Side-chain changes in an antibody Fv against an actinomycete polyketide cyclase family protein

Target sequence: MSLLYSGPSLAVLHEEYAARGRVDPDAQLTSSSRLVVDVPADRVWAVMADLRAWPSWASRIRILELGDVRPGASFRWRLNGVPLRSRFAVVEPQRELTWTGTFLGRYRAVDRHVLEPLEGGRTRITVEESLAGPLLPLFYREPMLRANHERWLSDLARAVA

Starting Fv: VH: QVQLVQSGAEVKKPGSSVKVSCKASGYTFTDDYISWVRQAPGQGLEWMGRINPKYGLANYAQKFQGRVTITADKSTSTAYMELSSLRSEDTAVYYCARLVYPGTQDDPKDYWGQGTTVTVSS VL: QSVLTQPPSASGTPGQRVTISCSGSSSNEFLSNMNWYQQLPGTAPKLLIYDNDERPRGVPDRFSGSKSGTSASLAISGLQSEDEADYYCAAVDLITLASVFGGGIKLTVL

The predicted pose of the binder on its target:
Amino acid sequence: MSLLYSGPSLAVLHEEYAARGRVDPDAQLTSSSRLVVDVPADRVWAVMADLRAWPSWASRIRILELGDVRPGASFRWRLNGVPLRSRFAVVEPQRELTWTGTFLGRYRAVDRHVLEPLEGGRTRITVEESLAGPLLPLFYREPMLRANHERWLSDLARAVA
Amino acid sequence: QVQLVQSGAEVKKPGSSVKVSCKASGYTFTDDYISWVRQAPGQGLEWMGRINPKYGLANYAQKFQGRVTITADKSTSTAYMELSSLRSEDTAVYYCARLVYPGTQDDPKDYWGQGTTVTVSS
Amino acid sequence: QSVLTQPPSASGTPGQRVTISCSGSSSNEFLSNMNWYQQLPGTAPKLLIYDNDERPRGVPDRFSGSKSGTSASLAISGLQSEDEADYYCAAVDLITLASVFGGGIKLTVL
């Protein structure tokens, strides 16, 4: 994996990856984490898709600008103090919430949140991300990415219980 | 248990170089950064740089750019900091450390070497 | 280029609450979340607070952190004589990716 890999443009990431239900497999960092909750997918979706309420239950998240949660809409937020600009690609109720994101146009991500109904009124929640940008390993590592996703999953599980 | 063990004290003349070692144990060496932080007598902490041992990729504070070289030897799990063109102002205790960086939440504990005193005198 | 500024000293009496400050200068919006370090005399620093307000295991809850904009604070309630130490804020400049320590503040317990 090249340390100088910059990845596809945000437009290509949106059109050819995020909107097609996949992340950039060539990104310097990729991670996939999952958790099963004892509630049905419509209840998980009601909490997960209400981004305006995320700061009340999600550690280290602040919402700066958010309109409608719909494909093509943009929003601004902070994660761990880092200001981000993101654009929804998939908003499929009870199934998938996916966006592309950037920090300074320099670092680019695809973030997928996939819900899978299980028997017994349970749901599997999968978070998948690709993150790319020049010299990214100078300040970010895959365990850190995974740990952020696991924290978010744990917080969501608590919020839907 | 994680340990960072540094090389011993050094006395150097102005204009020379010093190379301090930091041997890591108790974890997979390539899984975390090693940073170098110095502290002159009676002064505050001063970050010098960090290395990602997995890639051998280092970042330096602007003040030390051009005088410091940080390297890592994966085969011995040892990081090195070399400071050149020494002056009396470089007299300090030099620490290697695994620092806790933003967004890290797994086992949030810093680990510091014992420090290496470098004295620069004529 | 980010600089973290701290007053050089602070003092308090046992049982009191003290607040220790840290402020960023340029590039204010592009500083990471703040860490705080305690350094007792003759020892290496020890992480006291991370990500603005989180405590590592083993750090008493009388230590708390907060951040507003580029200014951060460390509060110590129920001040004890063993809290006499140097305290450093630290962050990463998200533009240059360099870490930076504040100048440190010597806390005296009277």
């Amino acid at each position: 994996m090249s340390l100088l890999y910059s990845g596809p443009s945000l437009a290509v990431l949106h059109e050819e990856y995020a909107a097609r239900g996949r992340v950039d497999p060539d990104a310097q960092l990729t991670s996939s984490s999952r958790l099963v909750v004892d509630v049905p997918a419509d209840r998980v979706w009601a909490v997960m898709a209400d981004l305006r309420a995320w700061p009340s239950w999600a550690s280290r998240i602040r919402i700066l600008e958010l309109g409608d949660v719909r494909p093509g809409a943009s929003f601004r937020w902070r994660l761990n103090g880092v200001p981000l600009r993101s654009r929804f690609a998939v908003v499929e109720p009870q199934r998938e919430l996916t966006w592309t994101g950037t920090f300074l146009g320099r670092y680019r991500a695809v973030d997928r949140h996939v819900l899978e109904p299980l028997e017994g009124g349970r749901t599997r929640i999968t978070v998948e991300e690709s993150l790319a940008g020049p010299l990214l390993p100078l300040f970010y590592r895959e365990p850190m990415l995974r740990a952020n996703h696991e924290r978010w999953l744990s917080d969501l599980a608590r919020a839907v219980a | 248990q994680v340990q960072l063990v540094q090389s011993g004290a050094e006395v150097k003349k102005p204009g020379s170089s010093v190379k301090v070692s930091c041997k890591a144990s108790g974890y997979t060496f390539t899984d975390d950064y090693i940073s170098w932080v110095r502290q002159a007598p009676g002064q505050g902490l001063e970050w010098m740089g960090r290395i990602n041992p997995k890639y051998g990729l280092a970042n330096y504070a602007q003040k030390f750019q051009g005088r410091v070289t940080i390297t890592a030897d994966k085969s011995t799990s040892t990081a090195y900091m070399e400071l050149s063109s020494l002056r009396s102002e470089d007299t300090a205790v030099y620490y290697c450390a695994r620092l806790v960086y933003p967004g890290t939440q797994d086992d949030p504990k810093d680990y510091w070497g014992q420090g290496t005193t470098v004295t620069v005198s004529s | 280029q980010s600089v973290l500024t701290q007053p050089p000293s602070a003092s308090g009496t046992p049982g009191q609450r003290v607040t220790i400050s840290c402020s960023g200068s340029s590039s204010n919006e592009f500083l990471s979340n703040m860490n705080w370090y305690q350094q007792l005399p003759g020892t290496a620093p020890k992480l006291l607070i991370y990500d603005n307000d989180e405590r590592p295991r083993g750090v008493p809850d009388r230590f708390s952190g907060s951040k507003s904009g580029t200014s951060a604070s460390l509060a110590i309630s129920g001040l004890q004589s063993e809290d006499e130490a140097d305290y450093y804020c630290a962050a990463v400049d998200l533009i240059t990716l360099a870490s930076v320590f504040g100048g440190g503040i010597k806390l005296t317990v009277l």

The target is an Actinomycetes protein of the polyketide cyclase / dehydrase and lipid transport family, or possibly one domain of it. Antibody residues are marked HC (heavy chain) or LC (light chain), and unmarked residues belong to the target. Numbering is sequential along each chain. All structures and binding changes described here come from computer prediction, and none is a laboratory measurement.

The site mixes hydrophobic surface with arginines. In the starting design, CDR-H1 and CDR-H2 gather around a helical turn made of Pro137, Leu138 and Phe139, with Arg141 in the loop just beyond. CDR-H3 lies against Ala147 and Arg151 on the next helix. The light chain reaches Val82 and Phe103 in the strands, and Arg60, Asn80 and Leu104 in the loops. Each variant is made from the best design so far and compared with it.

1. What does HC Q105F do in CDR-H3? HC Gln105 rests against Ala147 and Arg151, and the change replaces its polar amide with an aromatic ring. Result: Predicted binding is weaker, and the starting design stays. The variant cannot be placed reliably on the target, so its contacts are unknown. A rigid, nonpolar ring may suit the surface beside a charged arginine less well than flexible glutamine does.

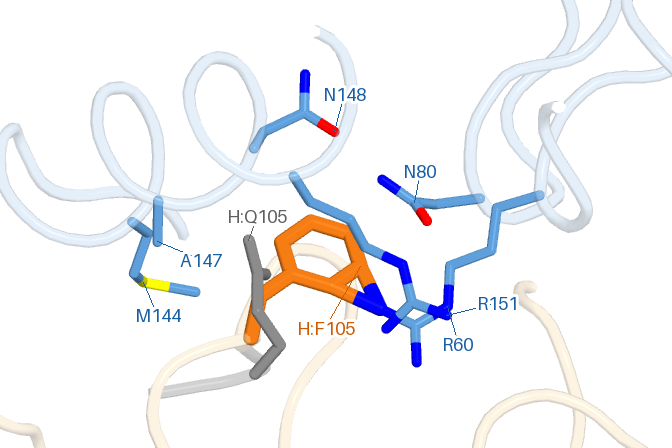
HC Q105F near Arg60, Ala147 and Arg151, with the old side chain in gray, the new one in orange and target residues in blue. The close-ups each come from a single predicted structure, whose polar contacts are dashed; the discussion ignores those that don't recur across predictions.

2. How do two aromatic residues in that loop, HC G103Y + Q105F, fare? HC Gly103 only grazes Asn80, Met144 and Asn148, while HC Gln105 lies on Ala147 and Arg151. Result: The modelled interface deteriorates, and neither change is kept. No dependable structure emerges. Tyrosine needs far more room than glycine, but the phenylalanine is already unfavorable alone, so the tyrosine's own effect is unclear.

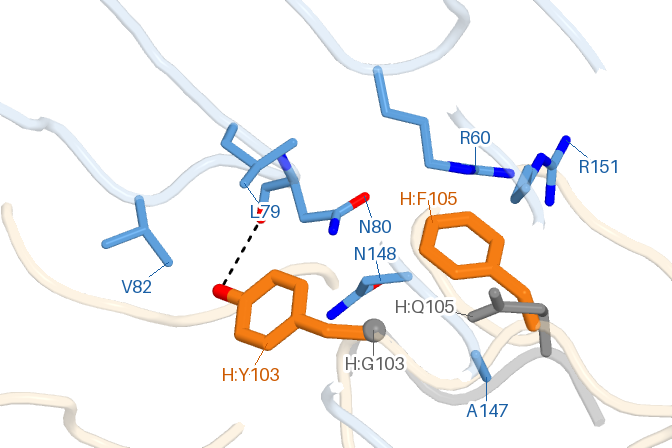
HC G103Y + Q105F with Arg60, Asn80, Ala147, Asn148 and Arg151 of the target.

3. What happens with HC N52P in CDR-H2? HC Asn52 makes a hydrogen bond to the backbone of Pro137. Result: The variant has weaker predicted binding and is set aside. Its position on the target is uncertain. Proline has no hydrogen-bond donor to offer the Pro137 carbonyl, and its ring restricts the backbone, so either a lost bond or a reshaped loop could be responsible.

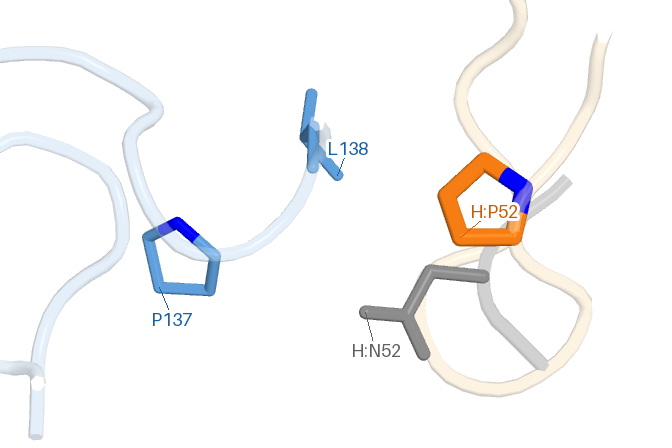
HC N52P beside target residues Pro137 and Leu138.

4. What comes of HC N52W + LC I95Y? HC Asn52 bonds to the Pro137 backbone, and LC Ile95 in CDR-L3 brushes Leu104 and Arg106. Result: Predicted binding weakens, leaving the starting design in place. The new contacts cannot be read with confidence, and the two changes cannot be separated. Both replacements tried at HC position 52 remove a small amide, which suggests that a compact hydrogen-bonding group suits this spot.

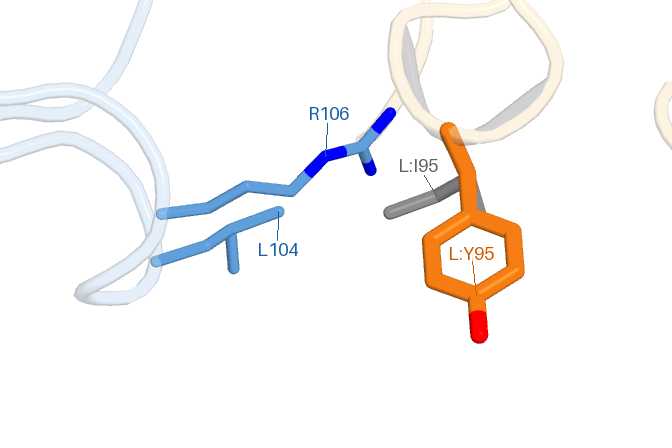
LC I95Y near Leu104 and Arg106, with the variant laid onto the earlier design's pose.

5. How does HC D32Y affect CDR-H1? HC Asp32 forms a salt bridge with Arg141. Result: The modelled interface deteriorates, so the aspartate stays. The prediction does not settle on a bound arrangement. Tyrosine can stack against an arginine, but it carries no negative charge, and losing the charge pair is the likely cost.

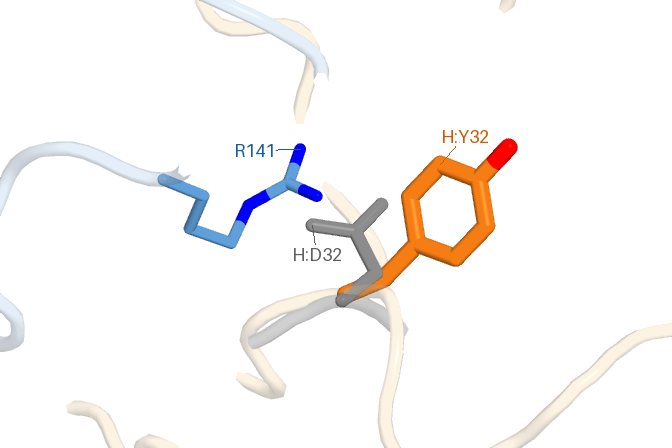
HC D32Y and target Arg141, with the variant superimposed on the earlier design's pose.

6. What follows from LC L97M, one hydrophobic residue for another? LC Leu97 in CDR-L3 sits against Phe139. Result: Predicted binding is stronger, and this variant becomes the best design so far. LC Met97 touches the same Phe139, while HC Tyr33 loses its packing against Pro137 and Phe139, so the contacts alone do not explain the gain. The longer, unbranched methionine may simply fit the aromatic ring more closely.

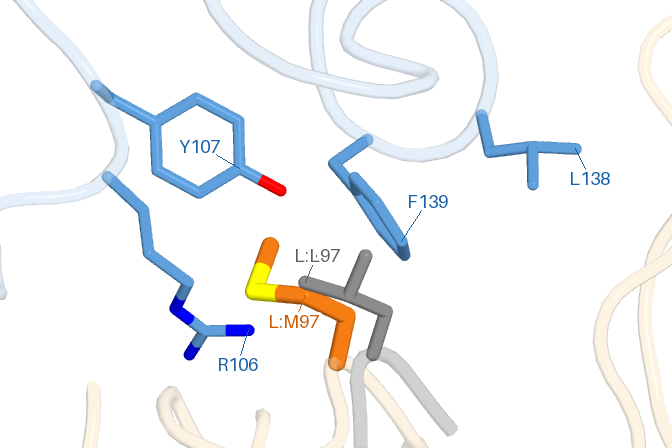
LC L97M with Arg106, Tyr107, Leu138 and Phe139 of the target.

7. What about valine at the same position, LC M97V? The newly adopted LC Met97 leans on Phe139. Result: Predicted binding is much weaker, and methionine is retained. There is no trustworthy model of this complex. Valine is shorter than both leucine and methionine and branches next to the backbone, so it may fall short of Phe139. Taken together, the three residues suggest that reach matters here as well as hydrophobicity.

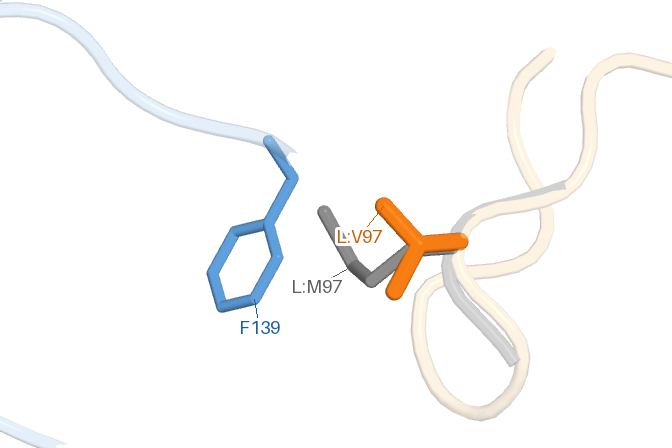
LC M97V next to target Phe139.

8. What is the effect of LC N33G in CDR-L1? In the best design so far, LC Asn33 lies against the target's Asn80. Result: The modelled interface deteriorates sharply, and the change is dropped. The variant's placement is too uncertain to show contacts. Glycine removes the side chain that meets Asn80 and may also loosen a loop that carries LC Phe30 to the target.

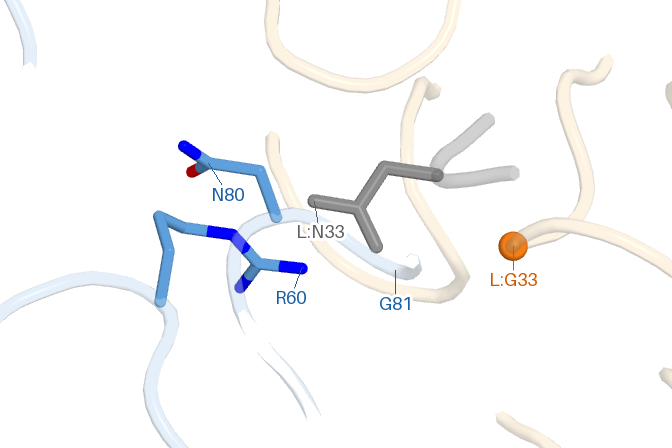
LC N33G with target residues Arg60, Asn80 and Gly81.

9. What does the framework change LC Y50Q do? LC Tyr50 sits just before CDR-L2 and has no consistent contact with the target. Result: The modelled interface improves, and the change is carried forward with LC L97M. LC Gln50 itself makes only glancing contact with Arg60. Elsewhere, the backbone of HC Thr104 gains a hydrogen bond to Arg60, HC Tyr33 regains its packing with Phe139, and LC Glu54 loses its packing with Arg60. The benefit may be indirect, with the slimmer side chain letting Arg60 settle against CDR-H3.

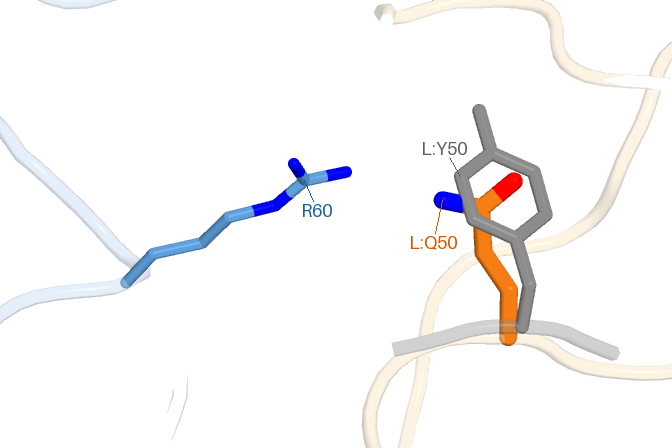
LC Y50Q beside target Arg60.

10. How does the conservative pair LC F30Y + D51E compare? LC Phe30 touches Leu104, and LC Asp51 lies against Arg60 and forms a salt bridge with it. Result: Predicted binding is essentially unchanged, and the pair is not adopted. LC Tyr30 keeps Leu104 and adds Pro83, whereas LC Glu51 still touches Arg60 but lacks the salt bridge. HC Gln105 gains packing with Ala147, and HC Tyr33 loses it with Phe139. These gains and losses may roughly cancel.

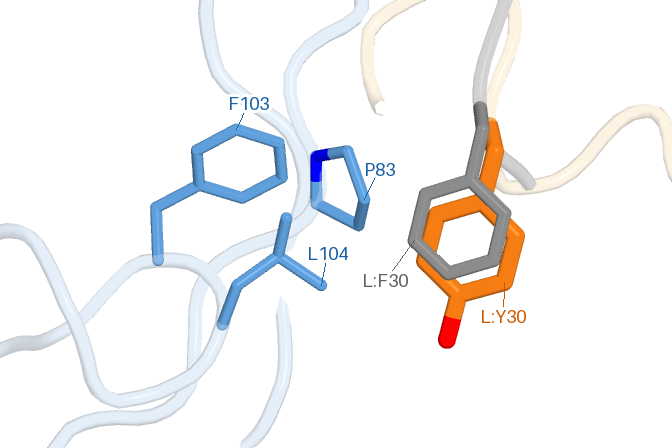
LC F30Y among Pro83, Phe103 and Leu104 of the target.

11. What happens when HC Y33D puts another acid near Arg141? HC Tyr33 hydrogen-bonds to the backbone of Pro137, Phe139 and Tyr140, and nestles against Leu138, Phe139 and Arg141. Result: Predicted binding becomes far weaker, so the tyrosine stays. No reliable complex is obtained. Aspartate is probably too short to reach those backbone groups, and it would put a charge where a ring covers hydrophobic surface.

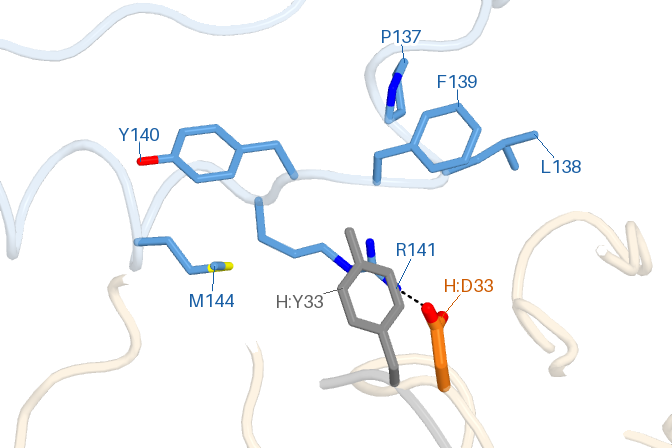
HC Y33D with the target stretch from Pro137 to Arg141, and Met144.

12. Where does HC L57V + G103K lead? HC Leu57 in CDR-H2 contacts Leu3 and Leu138, and HC Gly103 now lightly touches Arg60 and Asn80. Result: The modelled interface deteriorates greatly, and both changes are discarded. The binding geometry is unresolved, and either change could be the cause. Valine may leave a gap in the leucine cluster, while lysine would bring bulk and positive charge close to Arg60.

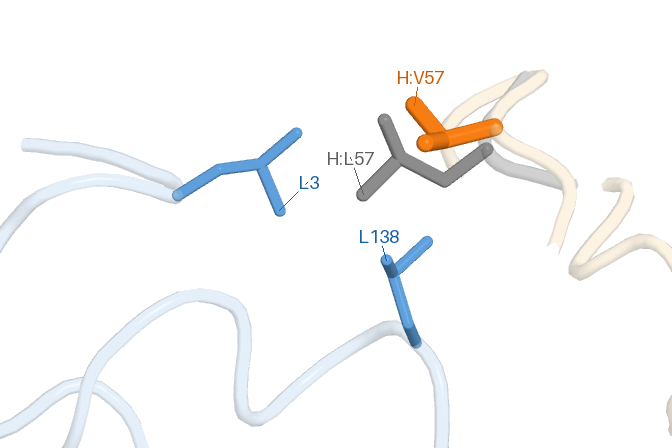
HC L57V near target residues Leu3 and Leu138.

13. How does the design respond to HC D32S + LC N52D? HC Asp32 holds its salt bridge with Arg141, while LC Asn52 in CDR-L2 has no lasting target contact. Result: This pair gives much weaker predicted binding and is not kept. HC Ser32 scarcely reaches Arg141, and LC Asp52 finds no steady partner. Also lost are the packing of HC Tyr33 with Phe139 and the backbone bond from HC Thr104 to Arg60. The missing salt bridge is the likeliest cause, in line with variant 5, although the light-chain change may contribute.

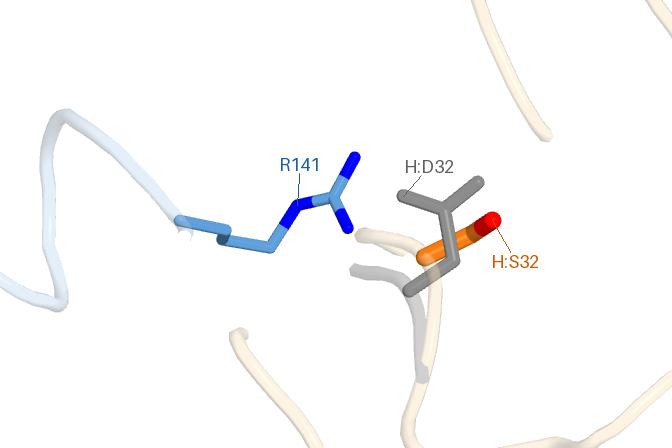
HC D32S beside target Arg141.

14. What does HC D31E + D106N do? HC Asp31 bonds to Arg141 through its backbone, and HC Asp106 in CDR-H3 forms a salt bridge with Arg151 in the best design so far. Result: Predicted binding is stronger, and both changes are kept. HC Glu31 preserves the backbone bond. HC Asn106 gives up the salt bridge, but hydrogen-bonds to Arg60 and to the backbone of Ala147, against which it also rests. HC Tyr33 and HC Thr104 both gain contact with Met144, and the backbone bond to Arg60 moves from HC Thr104 to HC Gln105. A neutral amide, able to donate and accept hydrogen bonds, may seat the loop better, though neither change is tested alone.

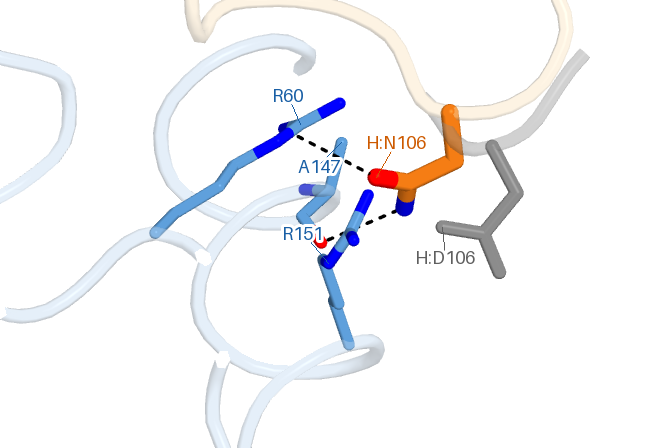
HC D106N with Arg60, Ala147 and Arg151 of the target.

Variant 14 is the best design overall. It carries HC D31E + D106N and LC Y50Q + L97M, and its predicted binding is far stronger than that of the starting design, with a confidently modelled interface.

Final Fv: VH: QVQLVQSGAEVKKPGSSVKVSCKASGYTFTEDYISWVRQAPGQGLEWMGRINPKYGLANYAQKFQGRVTITADKSTSTAYMELSSLRSEDTAVYYCARLVYPGTQNDPKDYWGQGTTVTVSS VL: QSVLTQPPSASGTPGQRVTISCSGSSSNEFLSNMNWYQQLPGTAPKLLIQDNDERPRGVPDRFSGSKSGTSASLAISGLQSEDEADYYCAAVDLITMASVFGGGIKLTVL

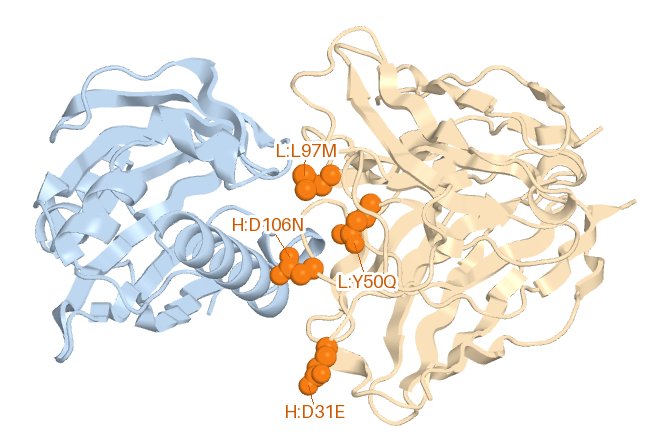
The whole final complex, with the target in pale blue, the antibody in pale orange and the side chains that differ from the start as orange spheres.

What does this target want from a binder? Along Pro137 to Arg141, the predictions favor a combination of backbone hydrogen bonds, hydrophobic cover and a charge pair. HC Tyr33 supplies a ring and a hydroxyl, HC Asn52 a small amide, and HC Asp32 an acid for Arg141. Hydrophobic side chains with enough reach surround them: HC Leu57 on Leu3 and Leu138, and LC Met97 on Phe139. LC Phe30 and LC Leu94 cover the patch formed by Val82, Phe103 and Leu104.

Around Arg60 and Arg151, the favored surface is polar, with acids at LC Asp51 and LC Glu54 and neutral amides at LC Gln50 and, probably, HC Asn106. The predictions argue against removing the charge of HC Asp32, the ring of HC Tyr33 or the amides of HC Asn52 and LC Asn33. They also disfavor shortening LC Met97 and placing phenylalanine at HC position 105. Large residues in place of HC Gly103 call for caution too, although they appear only alongside other changes.